# Substitutions in a minibinder against a BLUF domain-containing protein

The target is a BLUF domain-containing protein from Flavobacteriaceae.

Target sequence: MLKAICYISTIKSKTSQEDLDNLSYFVSSKNNELDITGILIIQQGHFFQIMEGVQTKVETIFDKIKKDSRHSGLIKLLETKIDYRIFEDYESGNFSVIKDFSNLKKLRIYFNWIKEANILEVDELITLTNTFLNYNQRL

Starting binder sequence: DELEEIEEYFDEFSDAMDESDDPDDLEFLLDMFGAFLEVRINRFRREHGGDDDPEYKEFVKEALELYRKFLEKYKRKLR

Predicted starting complex, target first:
């Protein structure tokens, strides 16, 4: 059974760029090892993550994320069973960490494609992601 | 029930607001709480007979009241 989780959190002010780079590499490597697809967006002192995969693996990783001391104020915005991976065709199904404009553009193009399916969970995730991205554009 | 869920999220967003003293974090959390409520209003609409359904109208009223309470609770920290 597949599950998707979406969360936000606030990066602690003393987290160095080196810590963020190490986190990015670890998150990408571990999620790919566990066949977890999705995205992590790191912008303006906040994390936004969507992760999808086998339920027990997603739940195990999320429990570790909740305990990570590099962020606080974690809020799980969505947790749902899914029939199909939403990010299966995004970046060849690799879990993506998004820190720059070029990857953001690719994500927006992908969302324009998948929103035409009119799937509730997809619409909800696009709304949450766009709000996160629009906040960062103001800055 | 759907109303109880959004009231729990009011508490979760409040906890996150209380943990931060950075105005940018506070504006971020306000925007995301608004987006969360928008998502849940649309979900309710799709599950409960659309715009004319009395249960939907009541849910929207309650969700907007939660948003206003959130703004009032944090107006000093936000401005």
């Amino acid at each position: 059974m597949l599950k998707a989780i979406c969360y936000i959190s606030t990066i602690k002010s003393k987290t160095s760029q080196e810590d963020l780079d190490n986190l990015s590499y670890f998150v990408s490597s571990k999620n790919n090892e566990l066949d977890i697809t999705g995205i992590l967006i790191i912008q303006q002192g906040h994390f936004f993550q969507i992760m999808e995969g086998v339920q027990t693996k997603v739940e195990t990783i999320f429990d570790k994320i909740k305990k990570d001391s590099r962020h606080s104020g974690l809020i799980k915005l969505l947790e749902t069973k899914i029939d199909y991976r939403i990010f299966e065709d995004y970046e060849s199904g690799n879990f993506s960490v998004i820190k720059d404009f070029s990857n953001l553009k690719k994500l927006r193009i992908y969302f324009n494609w998948i929103k035409e399916a009119n799937i509730l969970e997809v619409d909800e995730l696009i709304t949450l992601t766009n709000t996160f991205l629009n906040y960062n554009q103001r800055l | 029930d759907e109303l109880e869920e959004i009231e729990e999220y009011f508490d979760e967003f409040s906890d996150a607001m209380d943990e931060s003293d950075d105005p940018d974090d506070l504006e971020f959390l306000l925007d995301m709480f608004g987006a969360f409520l928008e998502v849940r209003i649309n979900r309710f609409r799709r599950e409960h007979g659309g715009d004319d359904d009395p249960e939907y109208k009541e849910f929207v009223k309650e969700a907007l009241e939660l948003y206003r309470k959130f703004l009032e609770k944090y107006k000093r920290k936000l401005r």

All structures and binding effects here are model predictions, so experiments could show something different.

## Trial 1

Do the binder substitutions p.Glu38His and p.Val39His together raise predicted binding?

They don't; they lower it sharply. In the binder's second helix, Val39 nestles against target Glu124, Thr127 and Leu128, while Glu38 only grazes target Thr127. The variant cannot be placed reliably, so its contacts are unknown. A larger, polar histidine may fit poorly in the valine's space, though neither substitution is tested alone. The starting design stays.

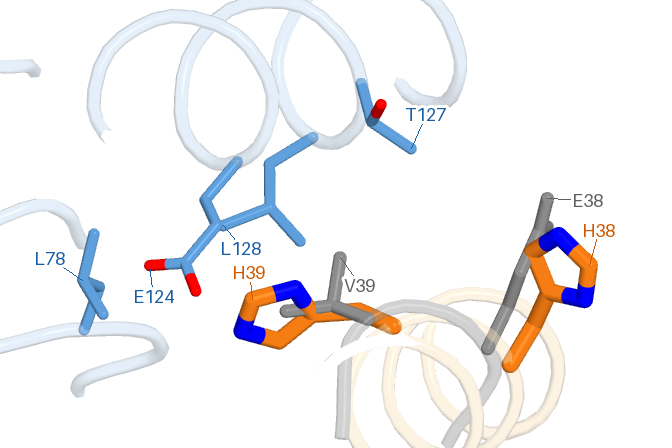
Binder substitutions p.Val39His and p.Glu38His with target Leu78, Glu124, Thr127 and Leu128, showing old side chains in gray, new ones in orange and target residues in blue. These views use one predicted model apiece and draw its polar contacts as dashes; the text follows the consensus of the predictions, so the two can differ.

## Trial 2

Does p.Phe28Leu compromise predicted binding relative to the best design so far?

No, it roughly matches it. Binder Phe28, in the second helix, lies against target Ile8, His46, Phe132 and Tyr135, and leucine reaches the same residues. This largely hydrophobic patch apparently accepts a branched aliphatic side chain in place of a ring. With nothing gained, Phe28 stays.

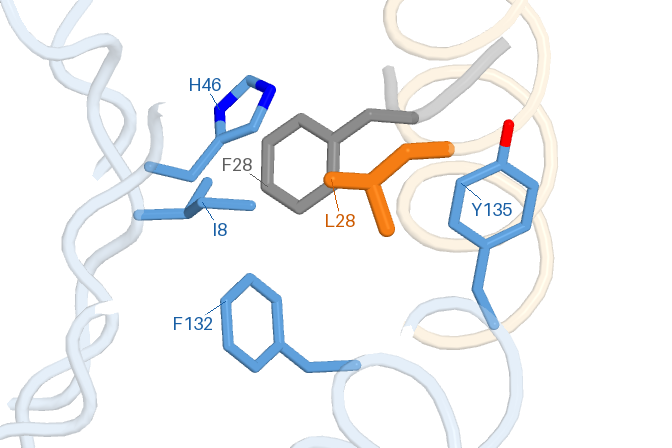
Binder p.Phe28Leu among target Ile8, His46, Phe132 and Tyr135.

## Trial 3

Would p.Phe28Met with p.Ala35Lys be expected to raise or lower binding?

Lower it, most likely. Binder Met28 keeps the phenylalanine's partners, and Lys35, further along the helix, adds target Thr127 to alanine's contact with target Thr131. Meanwhile, binder Phe13 loses target Ile8 and Leu77. The flexible replacements may seat the binder less well, but their effects cannot be separated. Both are dropped.

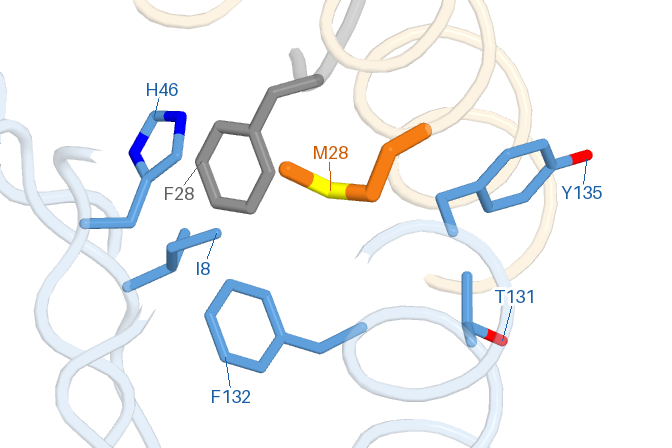
Binder p.Phe28Met with target Ile8, His46, Thr131, Phe132 and Tyr135.

## Trial 4

If we introduce p.Phe13Leu and p.Asp24Gln, should we expect the binder to improve?

No, expect a steep decline. Phe13, in the binder's first helix, spans target Ile8, Ile75 and Leu77, whereas leucine reaches only Ile75. In the second helix, the backbone hydrogen bond from Asp24 to target Tyr135 gives way to a glancing contact from Gln24. Poorer hydrophobic coverage and the missing bond could both contribute. Neither substitution is kept.

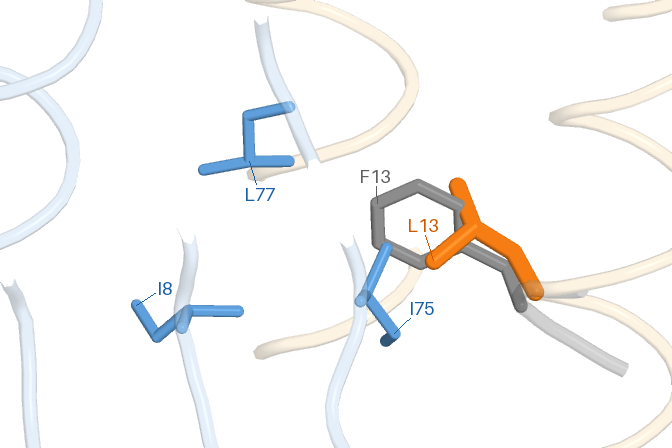
Binder p.Phe13Leu beside target Ile8, Ile75 and Leu77.

## Trial 5

What do p.Phe13Ile and p.Ala35Thr do to the modelled interaction with the target?

They loosen it greatly. Binder Thr35 keeps alanine's contact with target Thr131, hydrogen-bonds to it, and also meets target Thr127 and Leu128. Binder Ile13, however, merely brushes target Ile75 and misses Ile8 and Leu77. Losing the ring's reach plausibly outweighs the new contacts, although threonine could carry its own cost. The pair is discarded.

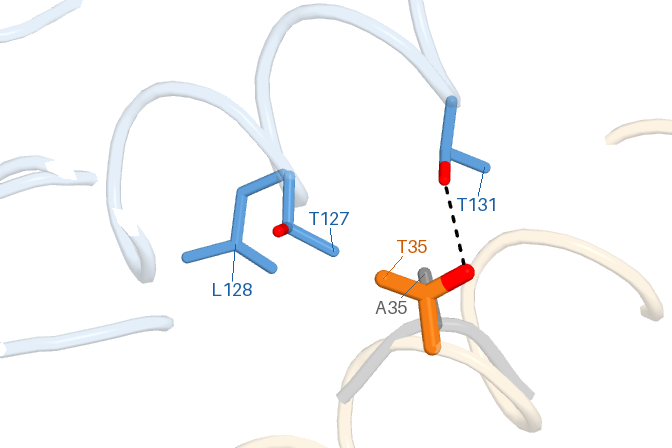
Binder p.Ala35Thr with target Thr127, Leu128 and Thr131.

## Trial 6

Does combining p.Phe13Gly with p.Arg46Lys raise, lower or preserve predicted binding?

It lowers it severely. Glycine removes nearly all the packing at binder position 13 and tends to destabilize helices; nearby Tyr9 also loses its hold on target Lys76. In the binder's second helix, Lys46 still touches target Leu120 but lacks arginine's salt bridge to target Asp123 and hydrogen bond to the backbone of target Asn118. Either set of losses could matter, and both original residues remain.

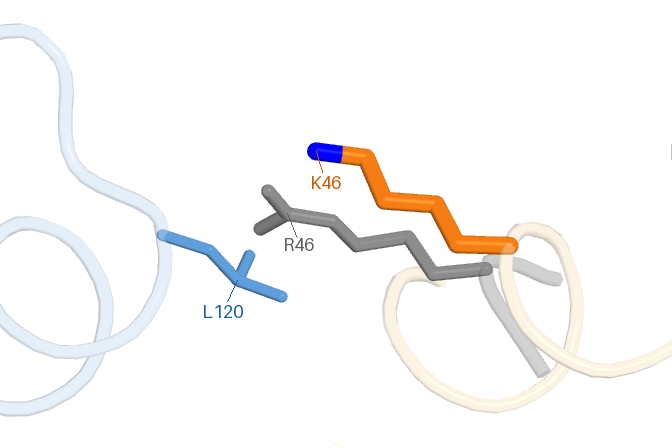
Binder p.Arg46Lys near target Leu120, with the old binder laid onto the new pose.

## Trial 7

Does p.Asp25Thr raise predicted binding?

It does. Asp25, early in the binder's second helix, only skims target Thr10, His46 and Tyr135. Threonine settles against target His46, and neighbouring binder Asp24 gains a hydrogen bond to target Tyr135. Trading a charge for a small neutral side chain with a methyl group probably allows closer packing against the histidine ring. This variant becomes the best design so far.

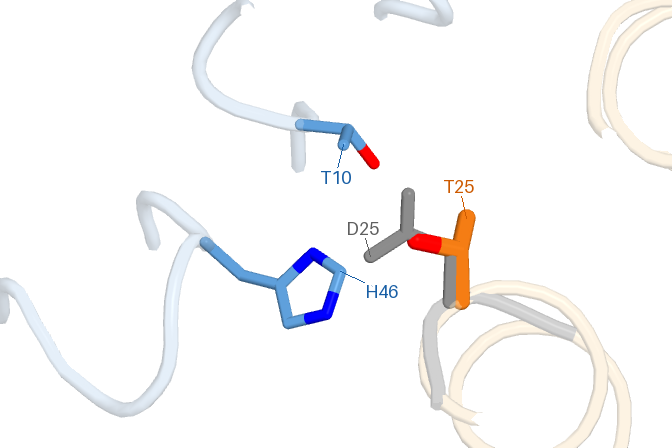
Binder p.Asp25Thr beside target Thr10 and His46.

## Trial 8

Does p.Asp53Asn compromise predicted binding relative to the best design so far?

No, the two are about level. Binder position 53 lies in a loop, where neither residue makes lasting contact with the target, which may explain why the charge matters little. Binder Asp24 loses its new hydrogen bond to target Tyr135 without evident cost. The substitution is not adopted.

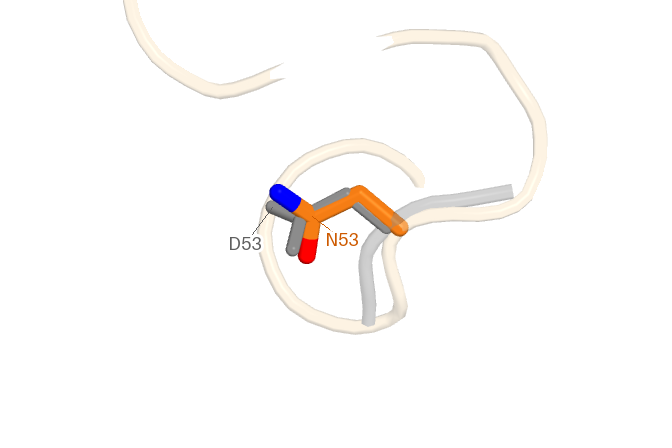
Binder p.Asp53Asn, with no target residue close enough to draw.

## Trial 9

Relative to the best design so far, would p.Arg43Gln be expected to raise or lower binding?

Lower it, most likely. Arg43, in the binder's second helix, forms a salt bridge with target Glu124. Glutamine touches and hydrogen-bonds to that glutamate but offers no opposite charge. Binder Arg46 also switches its salt bridge from target Asp123 to Glu124. These adjacent acids seem best served by a positive partner each, and Arg43 stays.

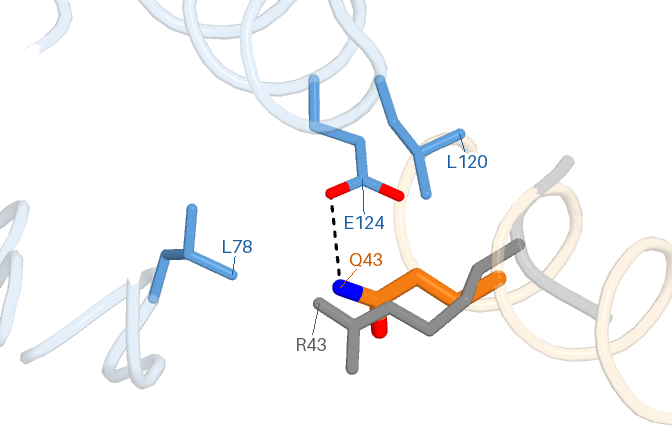
Binder p.Arg43Gln with target Leu78, Leu120 and Glu124.

## Trial 10

If we introduce p.Asp31Ser and p.Arg79Gln, should we expect the binder to improve?

Yes, improvement is expected. In the binder's second helix, Asp31 only grazes target Thr131 and Tyr135, whereas serine rests against Tyr135. Binder Met32 gains contact with target Leu128, and binder Asp24 gains a hydrogen bond to target Gln44 while losing its backbone bond to target Tyr135.

Binder position 79, at the chain's end, has no persistent target contact either way. A small neutral residue suiting the tyrosine ring is therefore the likelier explanation, but it is not isolated. Both substitutions join Thr25 in the best design so far.

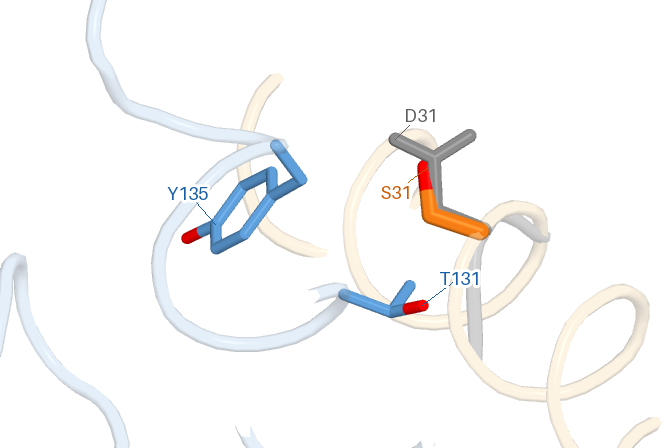
Binder p.Asp31Ser beside target Thr131 and Tyr135.

## Trial 11

What do p.Glu38Gly and p.Arg43Gln do to the modelled interaction?

They loosen it drastically. Binder Gln43 again replaces the salt bridge to target Glu124 with neutral contacts, and Gly38 gives up a faint touch on target Thr127. Binder Asp24 loses hydrogen bonds to target Gln44, His46 and Tyr135, though its backbone bond returns. The decline exceeds that from p.Arg43Gln alone, perhaps because glycine weakens the helix, but the parent designs also differ. Neither is retained.

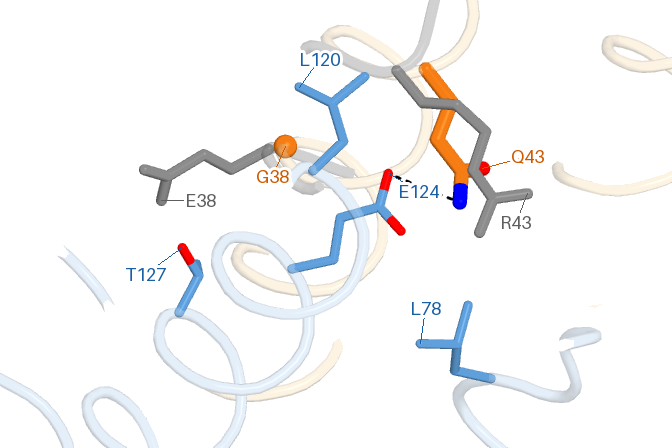
Binder p.Arg43Gln and p.Glu38Gly with target Leu78, Leu120, Glu124 and Thr127.

## Trial 12

Does p.Phe28Leu raise, lower or preserve predicted binding now that the binder carries Thr25, Ser31 and Gln79?

It roughly preserves it. Leucine loses target Ile8 this time but holds on to target His46, Phe132 and Tyr135. Covering those rings appears sufficient at this position, consistent with Trial 2. The binder keeps Phe28.

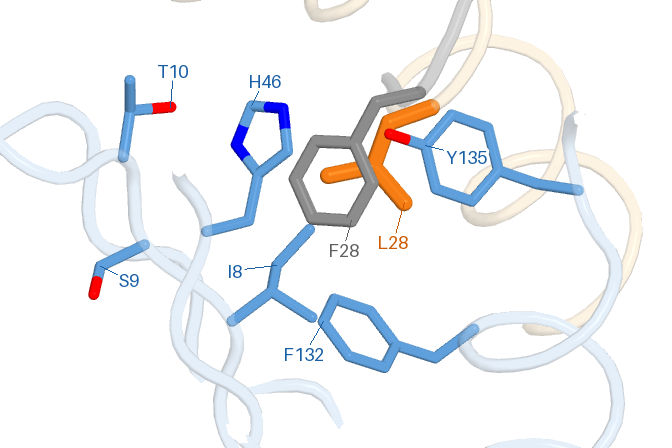
Binder p.Phe28Leu among target Ile8, Ser9, Thr10, His46, Phe132 and Tyr135.

## Trial 13

Do p.Phe28Trp and p.Met32Gln raise predicted binding?

They don't; it falls a long way. Binder Trp28 keeps the phenylalanine's partners and adds a backbone hydrogen bond to target Tyr135. One turn along, Met32 contacts target Ile8, Leu128, Thr131 and Phe132, but glutamine retains only Ile8. Binder Asp24 also loses its hydrogen bonds. A polar amide probably suits this greasy surface poorly, while bulky tryptophan may displace its neighbours. Both are set aside.

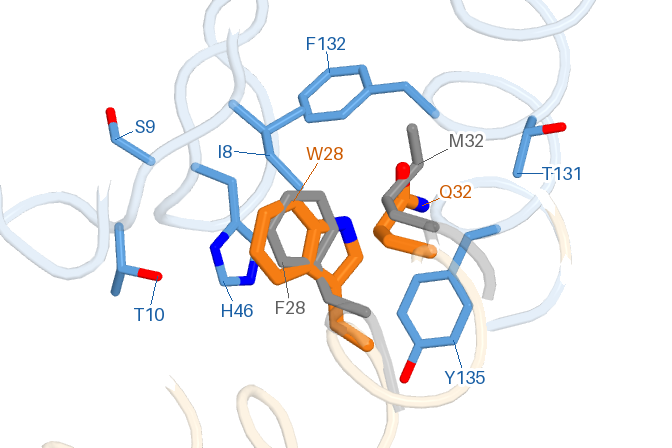
Binder p.Phe28Trp and p.Met32Gln with target residues including Ile8, His46, Thr131, Phe132 and Tyr135.

## Trial 14

Do p.Glu12Tyr and p.Glu19Met compromise predicted binding?

No, the variant about matches the best design so far. In the binder's first helix, Glu12 leans on target Ile75, which tyrosine only brushes. Binder Glu19 has no stable target partner, and methionine just reaches target Gly73. Neither newcomer seems to bury much of its hydrophobic surface, and neither is carried forward.

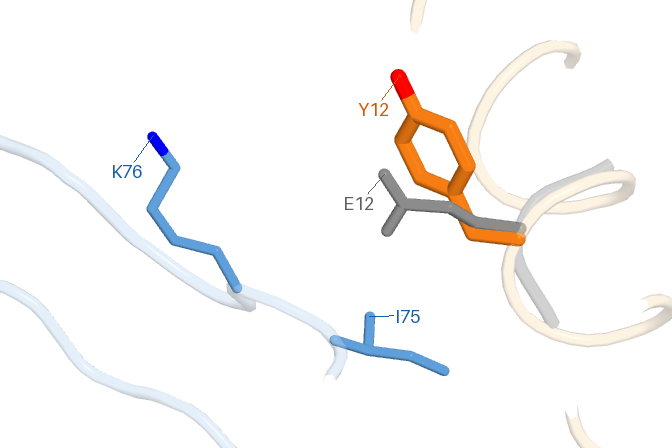
Binder p.Glu12Tyr beside target Ile75 and Lys76.

## Trial 15

Would p.His48Lys be expected to raise or lower binding?

Neither; it would likely leave binding unchanged. Binder position 48 sits in a loop and engages the target steadily with neither side chain, so the added positive charge presumably finds no partner there. His48 remains.

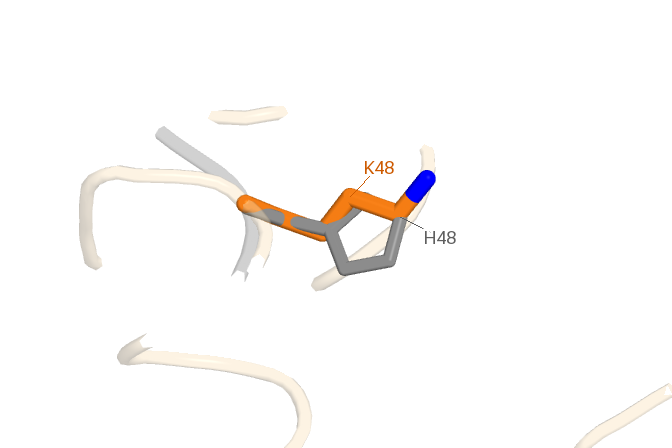
Binder p.His48Lys, with no target residue near enough to show.

## Trial 16

If we introduce p.Glu12Arg, should we expect the binder to improve?

No, expect no meaningful change. Binder Glu12's packing against target Ile75 gives way to light contact between arginine and target Ile75 and Lys76. Tolerance of a charge reversal, alongside the earlier tyrosine result, suggests that this position contributes little. Glu12 stays.

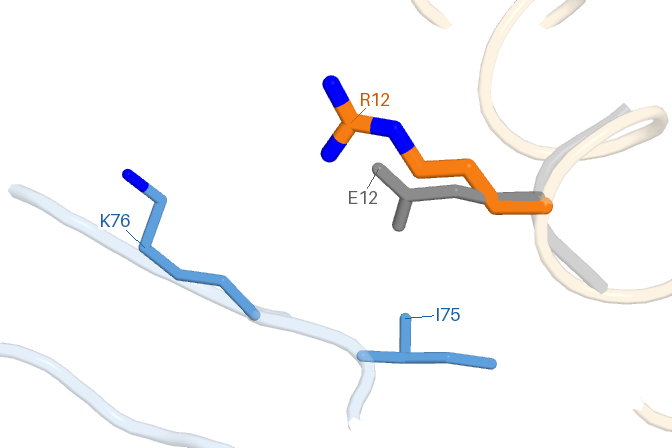
Binder p.Glu12Arg beside target Ile75 and Lys76.

## What the predictions favor

The best design overall comes from Trial 10 and carries p.Asp25Thr, p.Asp31Ser and p.Arg79Gln. It is predicted to bind better than the starting design, and its interface is modelled with confidence.

Final binder sequence: DELEEIEEYFDEFSDAMDESDDPDTLEFLLSMFGAFLEVRINRFRREHGGDDDPEYKEFVKEALELYRKFLEKYKRKLQ

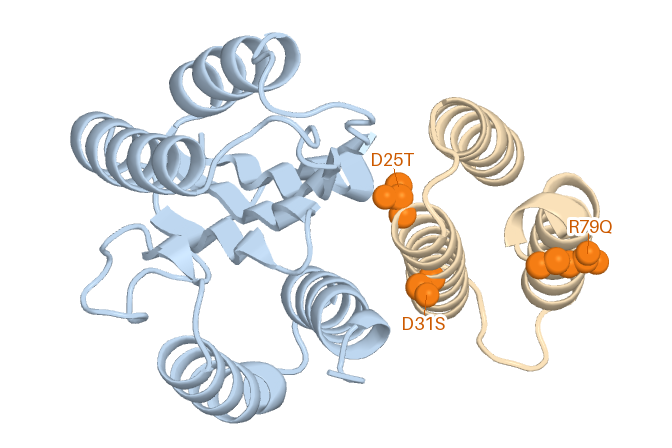
The whole final complex, with the target pale blue, the binder pale orange and side chains that differ from the start as orange spheres.

The predictions favor a hydrophobic centre on the binder: Phe13 across target Ile8, Ile75 and Leu77, phenylalanine or leucine at position 28 against the target's aromatic rings, and Met32, small Ala35 and compact Val39 along the target helix bearing Leu128 and Thr131. Except at position 28, this evidence comes from paired substitutions. Binder Tyr9 adds contacts with target Ile75 and Lys76 but is never varied.

Around that centre, they favor small neutral residues at binder position 25 and probably 31, facing target His46 and Tyr135, with binder Asp24 supplying hydrogen bonds. Arginines at binder positions 43 and 46 complement target Glu124 and Asp123. Binder positions 12, 19, 48 and 53 appear tolerant of the substitutions tried.

The binder changes to avoid, by these predictions, are removing the charge at 43 and, less certainly, shrinking Phe13, placing polar side chains at 32 or 39, or putting glycine into the contacting helices.